Interviewer: The target is a lipocalin family protein from Fluviicola: MKFGFLALLVLITCSCKTKESTPYSSLQNTTWSWVSTTQDSTFYEDTASSSNSQVLTFIDYKNLEWKRNDSVFYTGLFVYHSKVSVLTGTHELIMDLTGIPDGYIIDRLVDTLWLREDIASGSKTYRYLKTN

The starting binder is an antibody Fv: VH: DVQLQESGPSLVKPSQTLSLTCSVTGDSITKGEWSWIRKFPGNRLEYMGYVYNDGDTNYNPSLKSRISITRDTSKNQYYLDLNSVTTEDTATYYCANLLRDYWGQGTLVTVSA VL: DIVLTQSPATLSVTPGNSVSLSCRASQSVGNELHWYQQKSHESPRLLIKFTAILLSGIPSRFSGSGSGTDFTLSINSVETEDFGMYFCQQTGSSPITFGGGTKLEIK

Co-folded model of the target and the binder:
């Protein structure tokens, strides 16, 4: 059963432009407090307060917990890798969550994390600050 | 098409404040992180800091006592003030949005008596 | 501060040959290592983000690899337009820092 594999391996290698996720992401073992969410082309803004909070925890290299008002909203697996973004039309680092159909573009500086929904229009941007 | 343009004096005397303006067209400074970066003689780049859409700032600790980054959203401009300059502050100054890879053309500021 | 050490400081190459530029971090930056090109009298331009993600419009002869503390920018078959300065940058720890640069010049 080797004869199809060589040609398939060459085609897969030659055609693949995206990078797989790495196990050594600087996101793992980090905790992020939500600041605000805005939506493209609207005046929508939802902002953190003492009664309106979110915390995003990258527990390890593959497990994520997302709390809203101290209740777990999501727990599951994350993976990130390079692929062409629907929103930008260029390669981006995109996080995919198990069970959620659309990914998030990761925009990050040291103390800030922005997750932008990778959808063609009306994209929401979730903005976080690191709490360590 | 997004454009960033630095403006301000090219010569500043020691102990004065270096003040620069970045004018942004094609995108709103109310979104994203808007930075200042400088390049010294000898090609060393230094990140100075940024301001982002709610007015918060992040400064390089080496500059924290001397730097101020502010903005005027009605003019779509943001500003650098660097106090108490010395000849060691001679550099080409860039405004930039690092997340989007937007850069101004750079402006050389010389600090000289 | 995380110190990024680039080597060599200057790399002389004949067009058509391949080169590798090194960037070493004083402590781990995960995958948050980025590569910029700056040609004479131009602003820096991002080539590669997050170690290996090539920006749109950057030729495929550029590639990046590495993790943690040891990173490489590779250019296969250098072209005359590739000469200039190359800087690495980390965003894994505050403050953001740049490497000292590698000058790629014609041999």
């Amino acid at each position: 059963m080797k004869f199809g594999f060589l040609a398939l391996l060459v085609l897969i290698t030659c055609s693949c432009k995206t990078k797989e996720s790495t196990p050594y992401s600087s996101l793992q073992n980090t905790t992020w407090s939500w600041v605000s969410t805005t939506q493209d082309s609207t005046f929508y803004e939802d902002t953190a307060s003492s009664s309106n909070s979110q915390v995003l925890t990258f527990i390890d290299y593959k497990n994520l917990e997302w709390k809203r008002n101290d209740s777990v909203f999501y727990t599951g697996l994350f993976v990130y890798h390079s692929k062409v973004s629907v929103l930008t039309g260029t390669h981006e680092l995109i996080m995919d969550l198990t069970g959620i159909p659309d990914g998030y573009i990761i925009d990050r500086l040291v103390d800030t994390l922005w997750l932008r929904e990778d959808i063609a229009s009306g994209s929401k941007t979730y903005r976080y600050l690191k709490t360590n | 098409d997004v454009q960033l343009q630095e403006s301000g004096p090219s010569l500043v005397k020691p102990s004065q404040t270096l003040s620069l303006t970045c004018s942004v067209t094609g995108d709103s400074i109310t979104k994203g992180e808007w930075s200042w970066i400088r390049k010294f003689p000898g090609n060393r780049l230094e990140y100075m800091g940024y301001v982002y859409n709610d007015g918060d700032t992040n400064y390089n600790p080496s500059l924290k006592s001397r730097i101020s980054i502010t903005r005027d959203t009605s003019k779509n401009q943001y500003y650098l003030d660097l106090n108490s300059v010395t000849t060691e502050d001679t550099a080409t100054y860039y405004c930039a949005n690092l997340l989007r890879d937007y850069w101004g053309q750079g402006t050389l500021v010389t600090v000289s008596a | 501060d995380i110190v990024l050490t680039q080597s060599p400081a200057t790399l002389s190459v004949t067009p058509g040959n391949s080169v590798s530029l090194s960037c070493r971090a004083s402590q781990s930056v995960g995958n948050e290592l980025h590569w910029y090109q700056q040609k004479s009298h131009e602003s820096p331009r991002l080539l590669i983000k997050f170690t290996a993600i090539l920006l749109s419009g950057i030729p495929s002869r550029f590639s990046g690899s590495g993790s943690g503390t040891d990173f490489t920018l590779s250019i296969n078959s250098v072209e005359t337009e590739d000469f200039g300065m190359y800087f690495c940058q980390q965003t894994g720890s505050s403050p953001i820092t740049f490497g000292g640069g590698t000058k790629l010049e014609i041999k």

Where do they meet?

Designer: Heavy-chain L99 and Y50 and light-chain I96 gather around target L109. Light-chain F50 and I53 lie against target L93, while light-chain E32 and K49 form salt bridges with target R108 and E92, respectively. Numbering runs sequentially along each chain. All structures and outcomes here are computed predictions, not measurements.

Interviewer: Is the mutant with heavy-chain L99->K and light-chain A52->P predicted to bind worse than the start?

Designer: Yes, worse, so the start remains the running best. Heavy-chain L99 rests against target D107, R108 and L109, while light-chain A52 has no stable contact. The mutant cannot be placed reliably. A charge at a hydrophobic contact could be responsible, but so could proline constraining the loop.

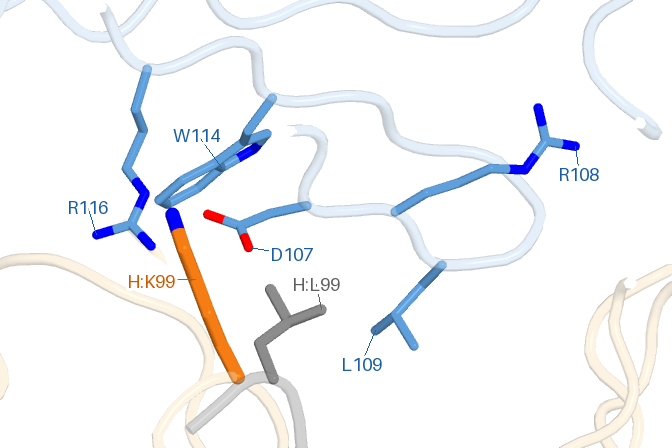
Heavy-chain L99->K, overlaid on the earlier pose near target D107, R108 and L109, with the old side chain gray, the new one orange and the target blue. The close-ups each come from a single predicted structure, whose polar contacts are dashed; the discussion ignores those that don't recur across predictions.

Interviewer: Where does heavy-chain Y52->L stand against the running best?

Designer: Level in predicted binding, so it is not kept. This CDR-H2 tyrosine lies against target R127, whereas leucine only grazes target L129. The ring's contact seems dispensable.

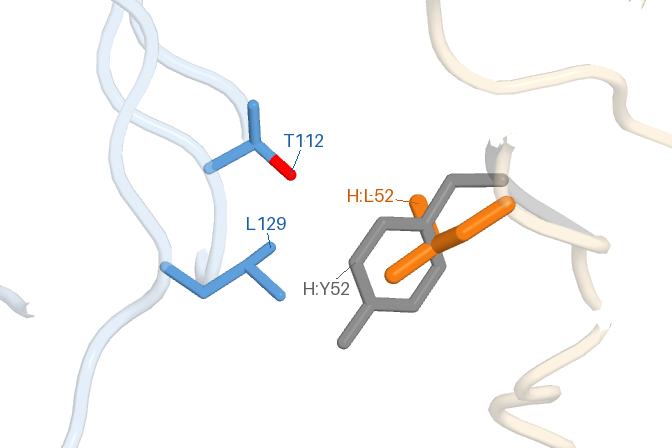
Heavy-chain Y52->L near target T112 and L129, with the old binder overlaid on the new pose.

Interviewer: Does light-chain E32->D damage the interface?

Designer: No, predicted binding improves, making this the running best. In CDR-L1, aspartate keeps the salt bridge to target R108 and the hydrogen bond to target S26, and adds one to target Y24. Light-chain F50 also gains packing with target Y24, and light-chain T91 with target L109. The shorter acid may let the surfaces settle closer.

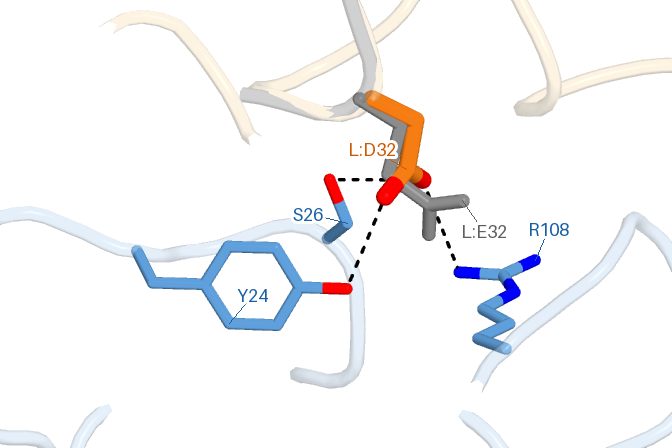
Light-chain E32->D with target Y24, S26 and R108.

Interviewer: Should heavy-chain Y52->A with light-chain N31->E keep, gain or lose binding?

Designer: It is expected to gain, and both carry forward. Heavy-chain Y52, by now against target T112, becomes an alanine that brushes target R127. Light-chain E31 retains the asparagine's contacts with target Y24 and S26 and adds hydrogen bonds to the side chain and backbone of target S25. A longer acceptor plausibly suits that loop, though this mutant cannot divide the credit.

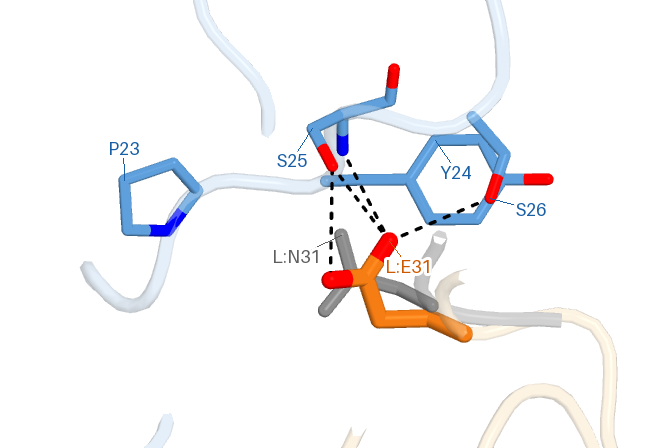
Light-chain N31->E with target P23, Y24, S25 and S26.

Interviewer: Is light-chain L55->M worse than the running best?

Designer: No, it is predicted to be better, and is kept. Either side chain in this CDR-L2 position only skims target T90, so local contacts don't explain the gain. Elsewhere, heavy-chain Y50 gains a hydrogen bond to target T112, and heavy-chain D54 trades an unfavorable approach to target E45 for a salt bridge with target R127. The light chain loses the E31 backbone bond to target S26 and F50's packing with target R108. The effect may be indirect.

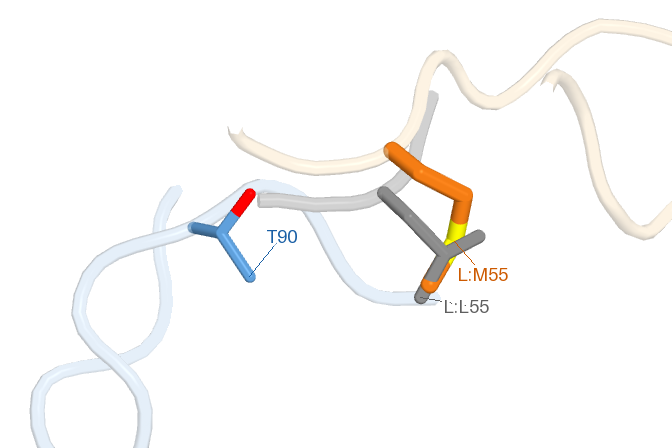
Light-chain L55->M beside target T90.

Interviewer: Where does heavy-chain Y50->N with light-chain E31->T stand?

Designer: Behind the running best in the predictions. Heavy-chain N50 loses the tyrosine's hydrogen bond to target T112, and light-chain T31 gives up the bonds to target S25, hardly reaching that loop. Both replacements may be too short, and a new salt bridge from heavy-chain D56 to target R127 does not compensate.

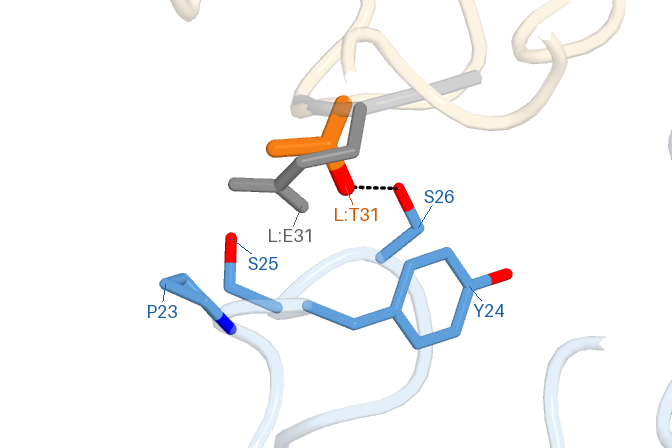
Light-chain E31->T with target P23, Y24, S25 and S26.

Interviewer: Does light-chain T91->V with light-chain S93->F damage the interface?

Designer: Yes, predicted binding suffers greatly, and both are dropped. In CDR-L3, V91 still meets target L109, but T91's backbone hydrogen bond with target V110 disappears. Light-chain F93, like the serine, scarcely touches target V110. The heavy chain also loses its Y50 bond to target T112 and its D54 bridge to target R127. Either mutation might shift the loop and disturb the wider fit.

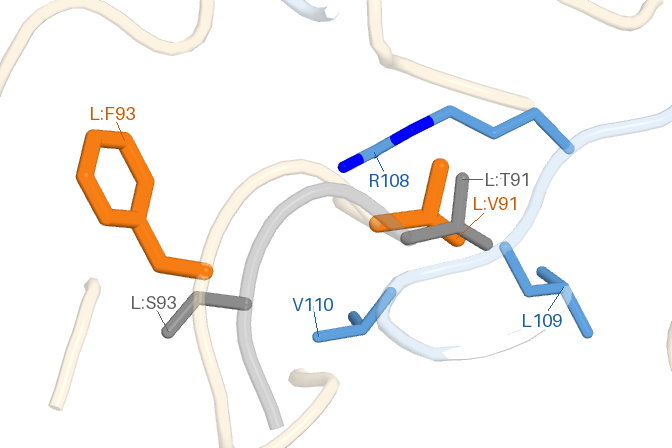
Light-chain T91->V and S93->F with target R108, L109 and V110.

Interviewer: Should heavy-chain A52->Y with light-chain G30->A keep, gain or lose binding?

Designer: It is expected to keep it, so the running best stands. The restored tyrosine finds no lasting partner, again suggesting its ring is unnecessary. Light-chain A30 rests on target S26, which glycine only brushed. Heavy-chain R100 gains a salt bridge to target D107 while heavy-chain D54 loses its own to target R127, perhaps an even trade.

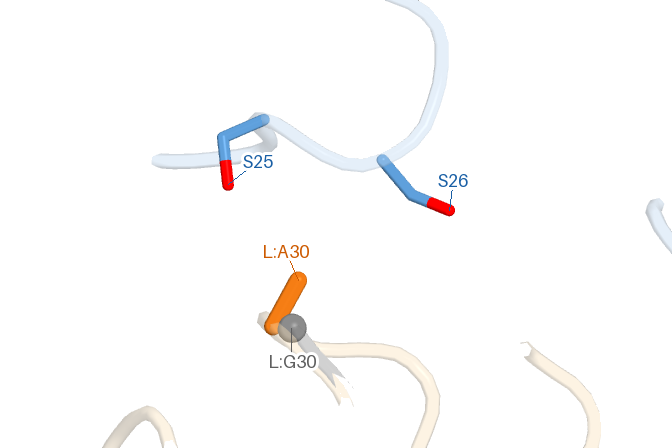
Light-chain G30->A with target S25 and S26.

Interviewer: Is heavy-chain G32->L with light-chain A52->L worse than the running best?

Designer: No, it is predicted to be better, and both carry forward. In CDR-H1, leucine packs against target W114 and R116, where glycine barely reached the tryptophan. Heavy-chain Y50 gains packing with target L109 and W114, and heavy-chain N53 hydrogen-bonds to that tryptophan, though contacts with target T112 and E92 loosen. Light-chain L52 only grazes target T22 and P23. Covering the tryptophan looks the likelier cause, but neither mutation is tested alone.

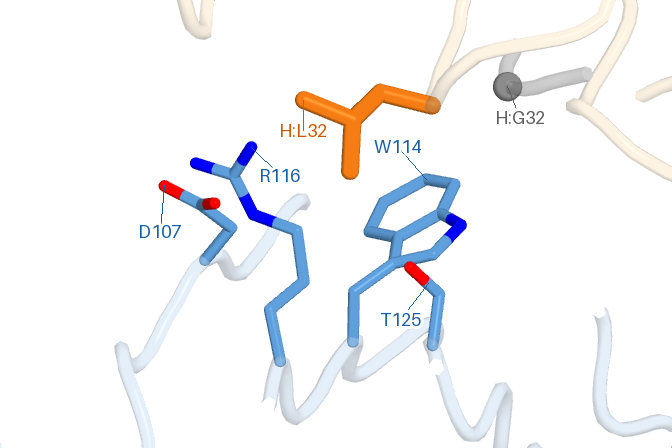
Heavy-chain G32->L with target D107, W114, R116 and T125.

Interviewer: Where does heavy-chain L32->M with light-chain F50->Y stand?

Designer: Level with the running best in predicted binding, so neither is kept. Methionine maintains the packing with target W114 and R116 and also reaches target D107. Tyrosine stays against target Y24 and L93, adding a hydrogen bond to the backbone of target R108. Burying a hydroxyl costs it bonds to water, which may offset the new one.

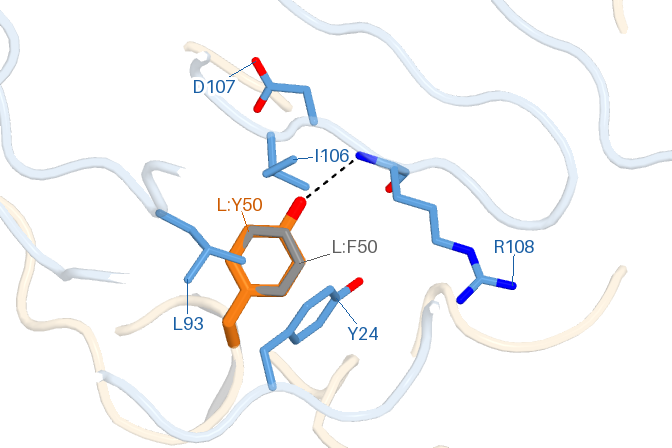
Light-chain F50->Y with target Y24, L93, I106, D107 and R108.

Interviewer: Does heavy-chain L32->V damage the interface?

Designer: No, predicted binding holds, and leucine stays. Valine covers the same target W114 and R116, while heavy-chain K31 picks up target D40 and heavy-chain R100 target T88. The position seems to accept hydrophobic side chains of several shapes.

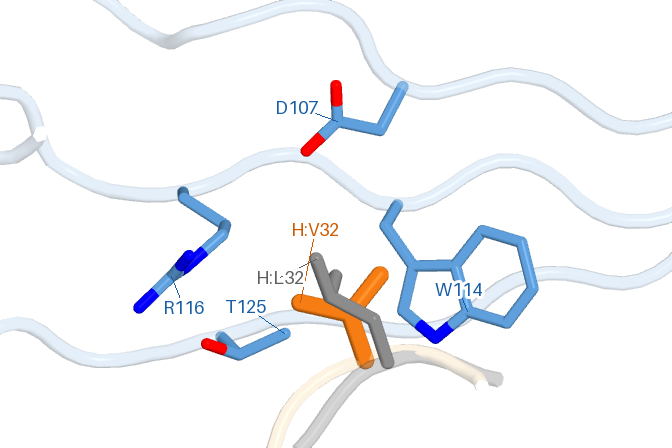
Heavy-chain L32->V with target D107, W114, R116 and T125.

Interviewer: Should heavy-chain N53->F keep, gain or lose binding?

Designer: It is expected to keep it, leaving the running best unchanged. Asparagine's hydrogen bond to target W114 gives way to a ring spread over target S36, T38, W114, T125 and R127. Broad packing on this largely polar patch is apparently worth about as much as the bond.

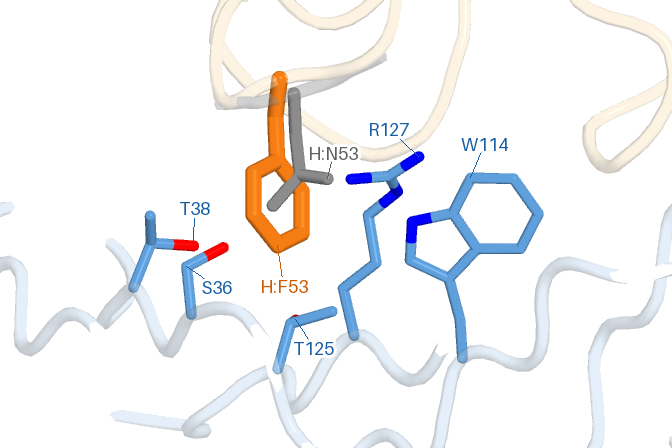
Heavy-chain N53->F with target S36, T38, W114, T125 and R127.

Interviewer: Is light-chain E31->N worse than the running best?

Designer: Yes, it is predicted to be worse, and is dropped. Reverting to asparagine loses the packing with target P23 and Y24 and the hydrogen bonds to target S25. Neighboring light-chain D32 also loses its bonds to target Y24 and S26. This lone mutation supports the idea that glutamate secures the whole loop contact.

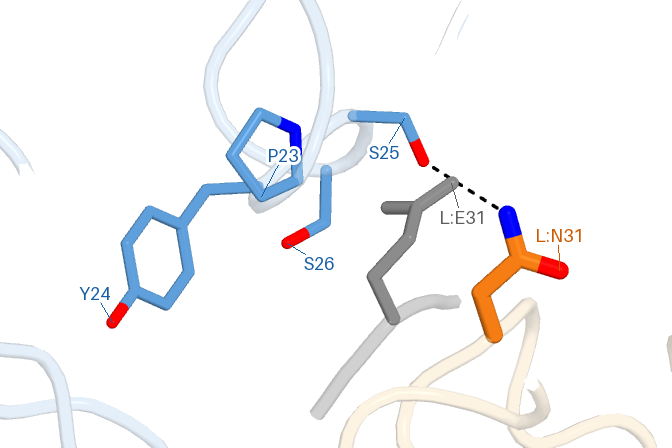
Light-chain E31->N with target P23, Y24, S25 and S26.

Interviewer: Where does heavy-chain E33->D stand?

Designer: Behind the running best in predicted binding. Glutamate spans target L109 and W114, but aspartate reaches only the tryptophan, and heavy-chain L32 comes away from target W114 and R116. The charge is unchanged, so length probably matters.

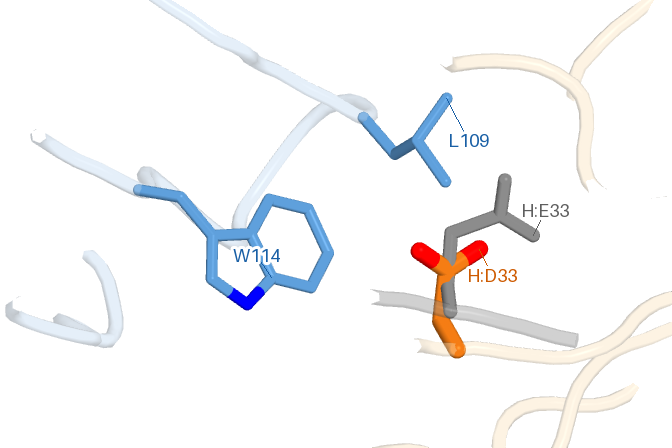
Heavy-chain E33->D with target L109 and W114.

Interviewer: Which design is best overall?

Designer: The one carrying heavy-chain G32->L and Y52->A with light-chain N31->E, E32->D, A52->L and L55->M. It is predicted to bind far better than the start, with a confidently modelled interface: VH: DVQLQESGPSLVKPSQTLSLTCSVTGDSITKLEWSWIRKFPGNRLEYMGYVANDGDTNYNPSLKSRISITRDTSKNQYYLDLNSVTTEDTATYYCANLLRDYWGQGTLVTVSA VL: DIVLTQSPATLSVTPGNSVSLSCRASQSVGEDLHWYQQKSHESPRLLIKFTLILMSGIPSRFSGSGSGTDFTLSINSVETEDFGMYFCQQTGSSPITFGGGTKLEIK

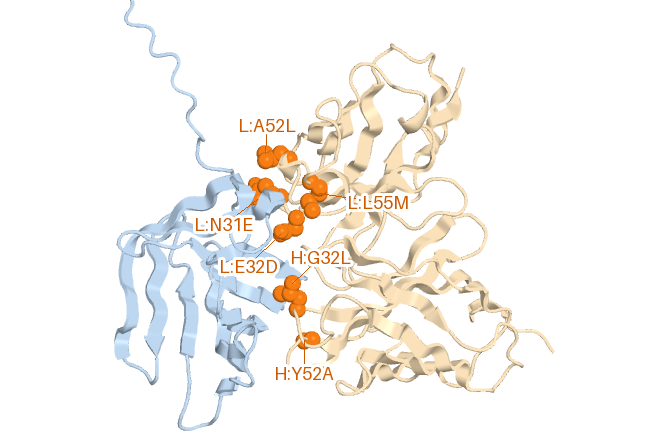
The whole final complex, with the target pale blue, the binder pale orange and side chains that differ from the start as orange spheres.

Interviewer: What does this target want from a binder?

Designer: The predictions favor covering target L109 and W114 with heavy-chain L99, Y50, a full-length E33 and a hydrophobic side chain at heavy-chain 32. They favor acids of particular lengths along the target's P23 to S26 loop: glutamate at light-chain 31, and aspartate at light-chain 32, which also pairs with target R108. Methionine is preferred to leucine at light-chain 55, for unclear reasons.

The modelled interface also rests on an aromatic at light-chain 50 against target Y24 and L93, and on light-chain T91's backbone bond to target V110. Salt bridges join heavy-chain D54 and D56 to target R127, heavy-chain R100 to target E92 and D107, and light-chain K49 to target E92. Heavy-chain 52 and 53 are tolerant.

The predictions argue against shortening heavy-chain E33 or light-chain E31. They also disfavor, with the blame unresolved within each pair, heavy-chain K99 with light-chain P52, heavy-chain N50 with light-chain T31, and especially light-chain V91 with F93.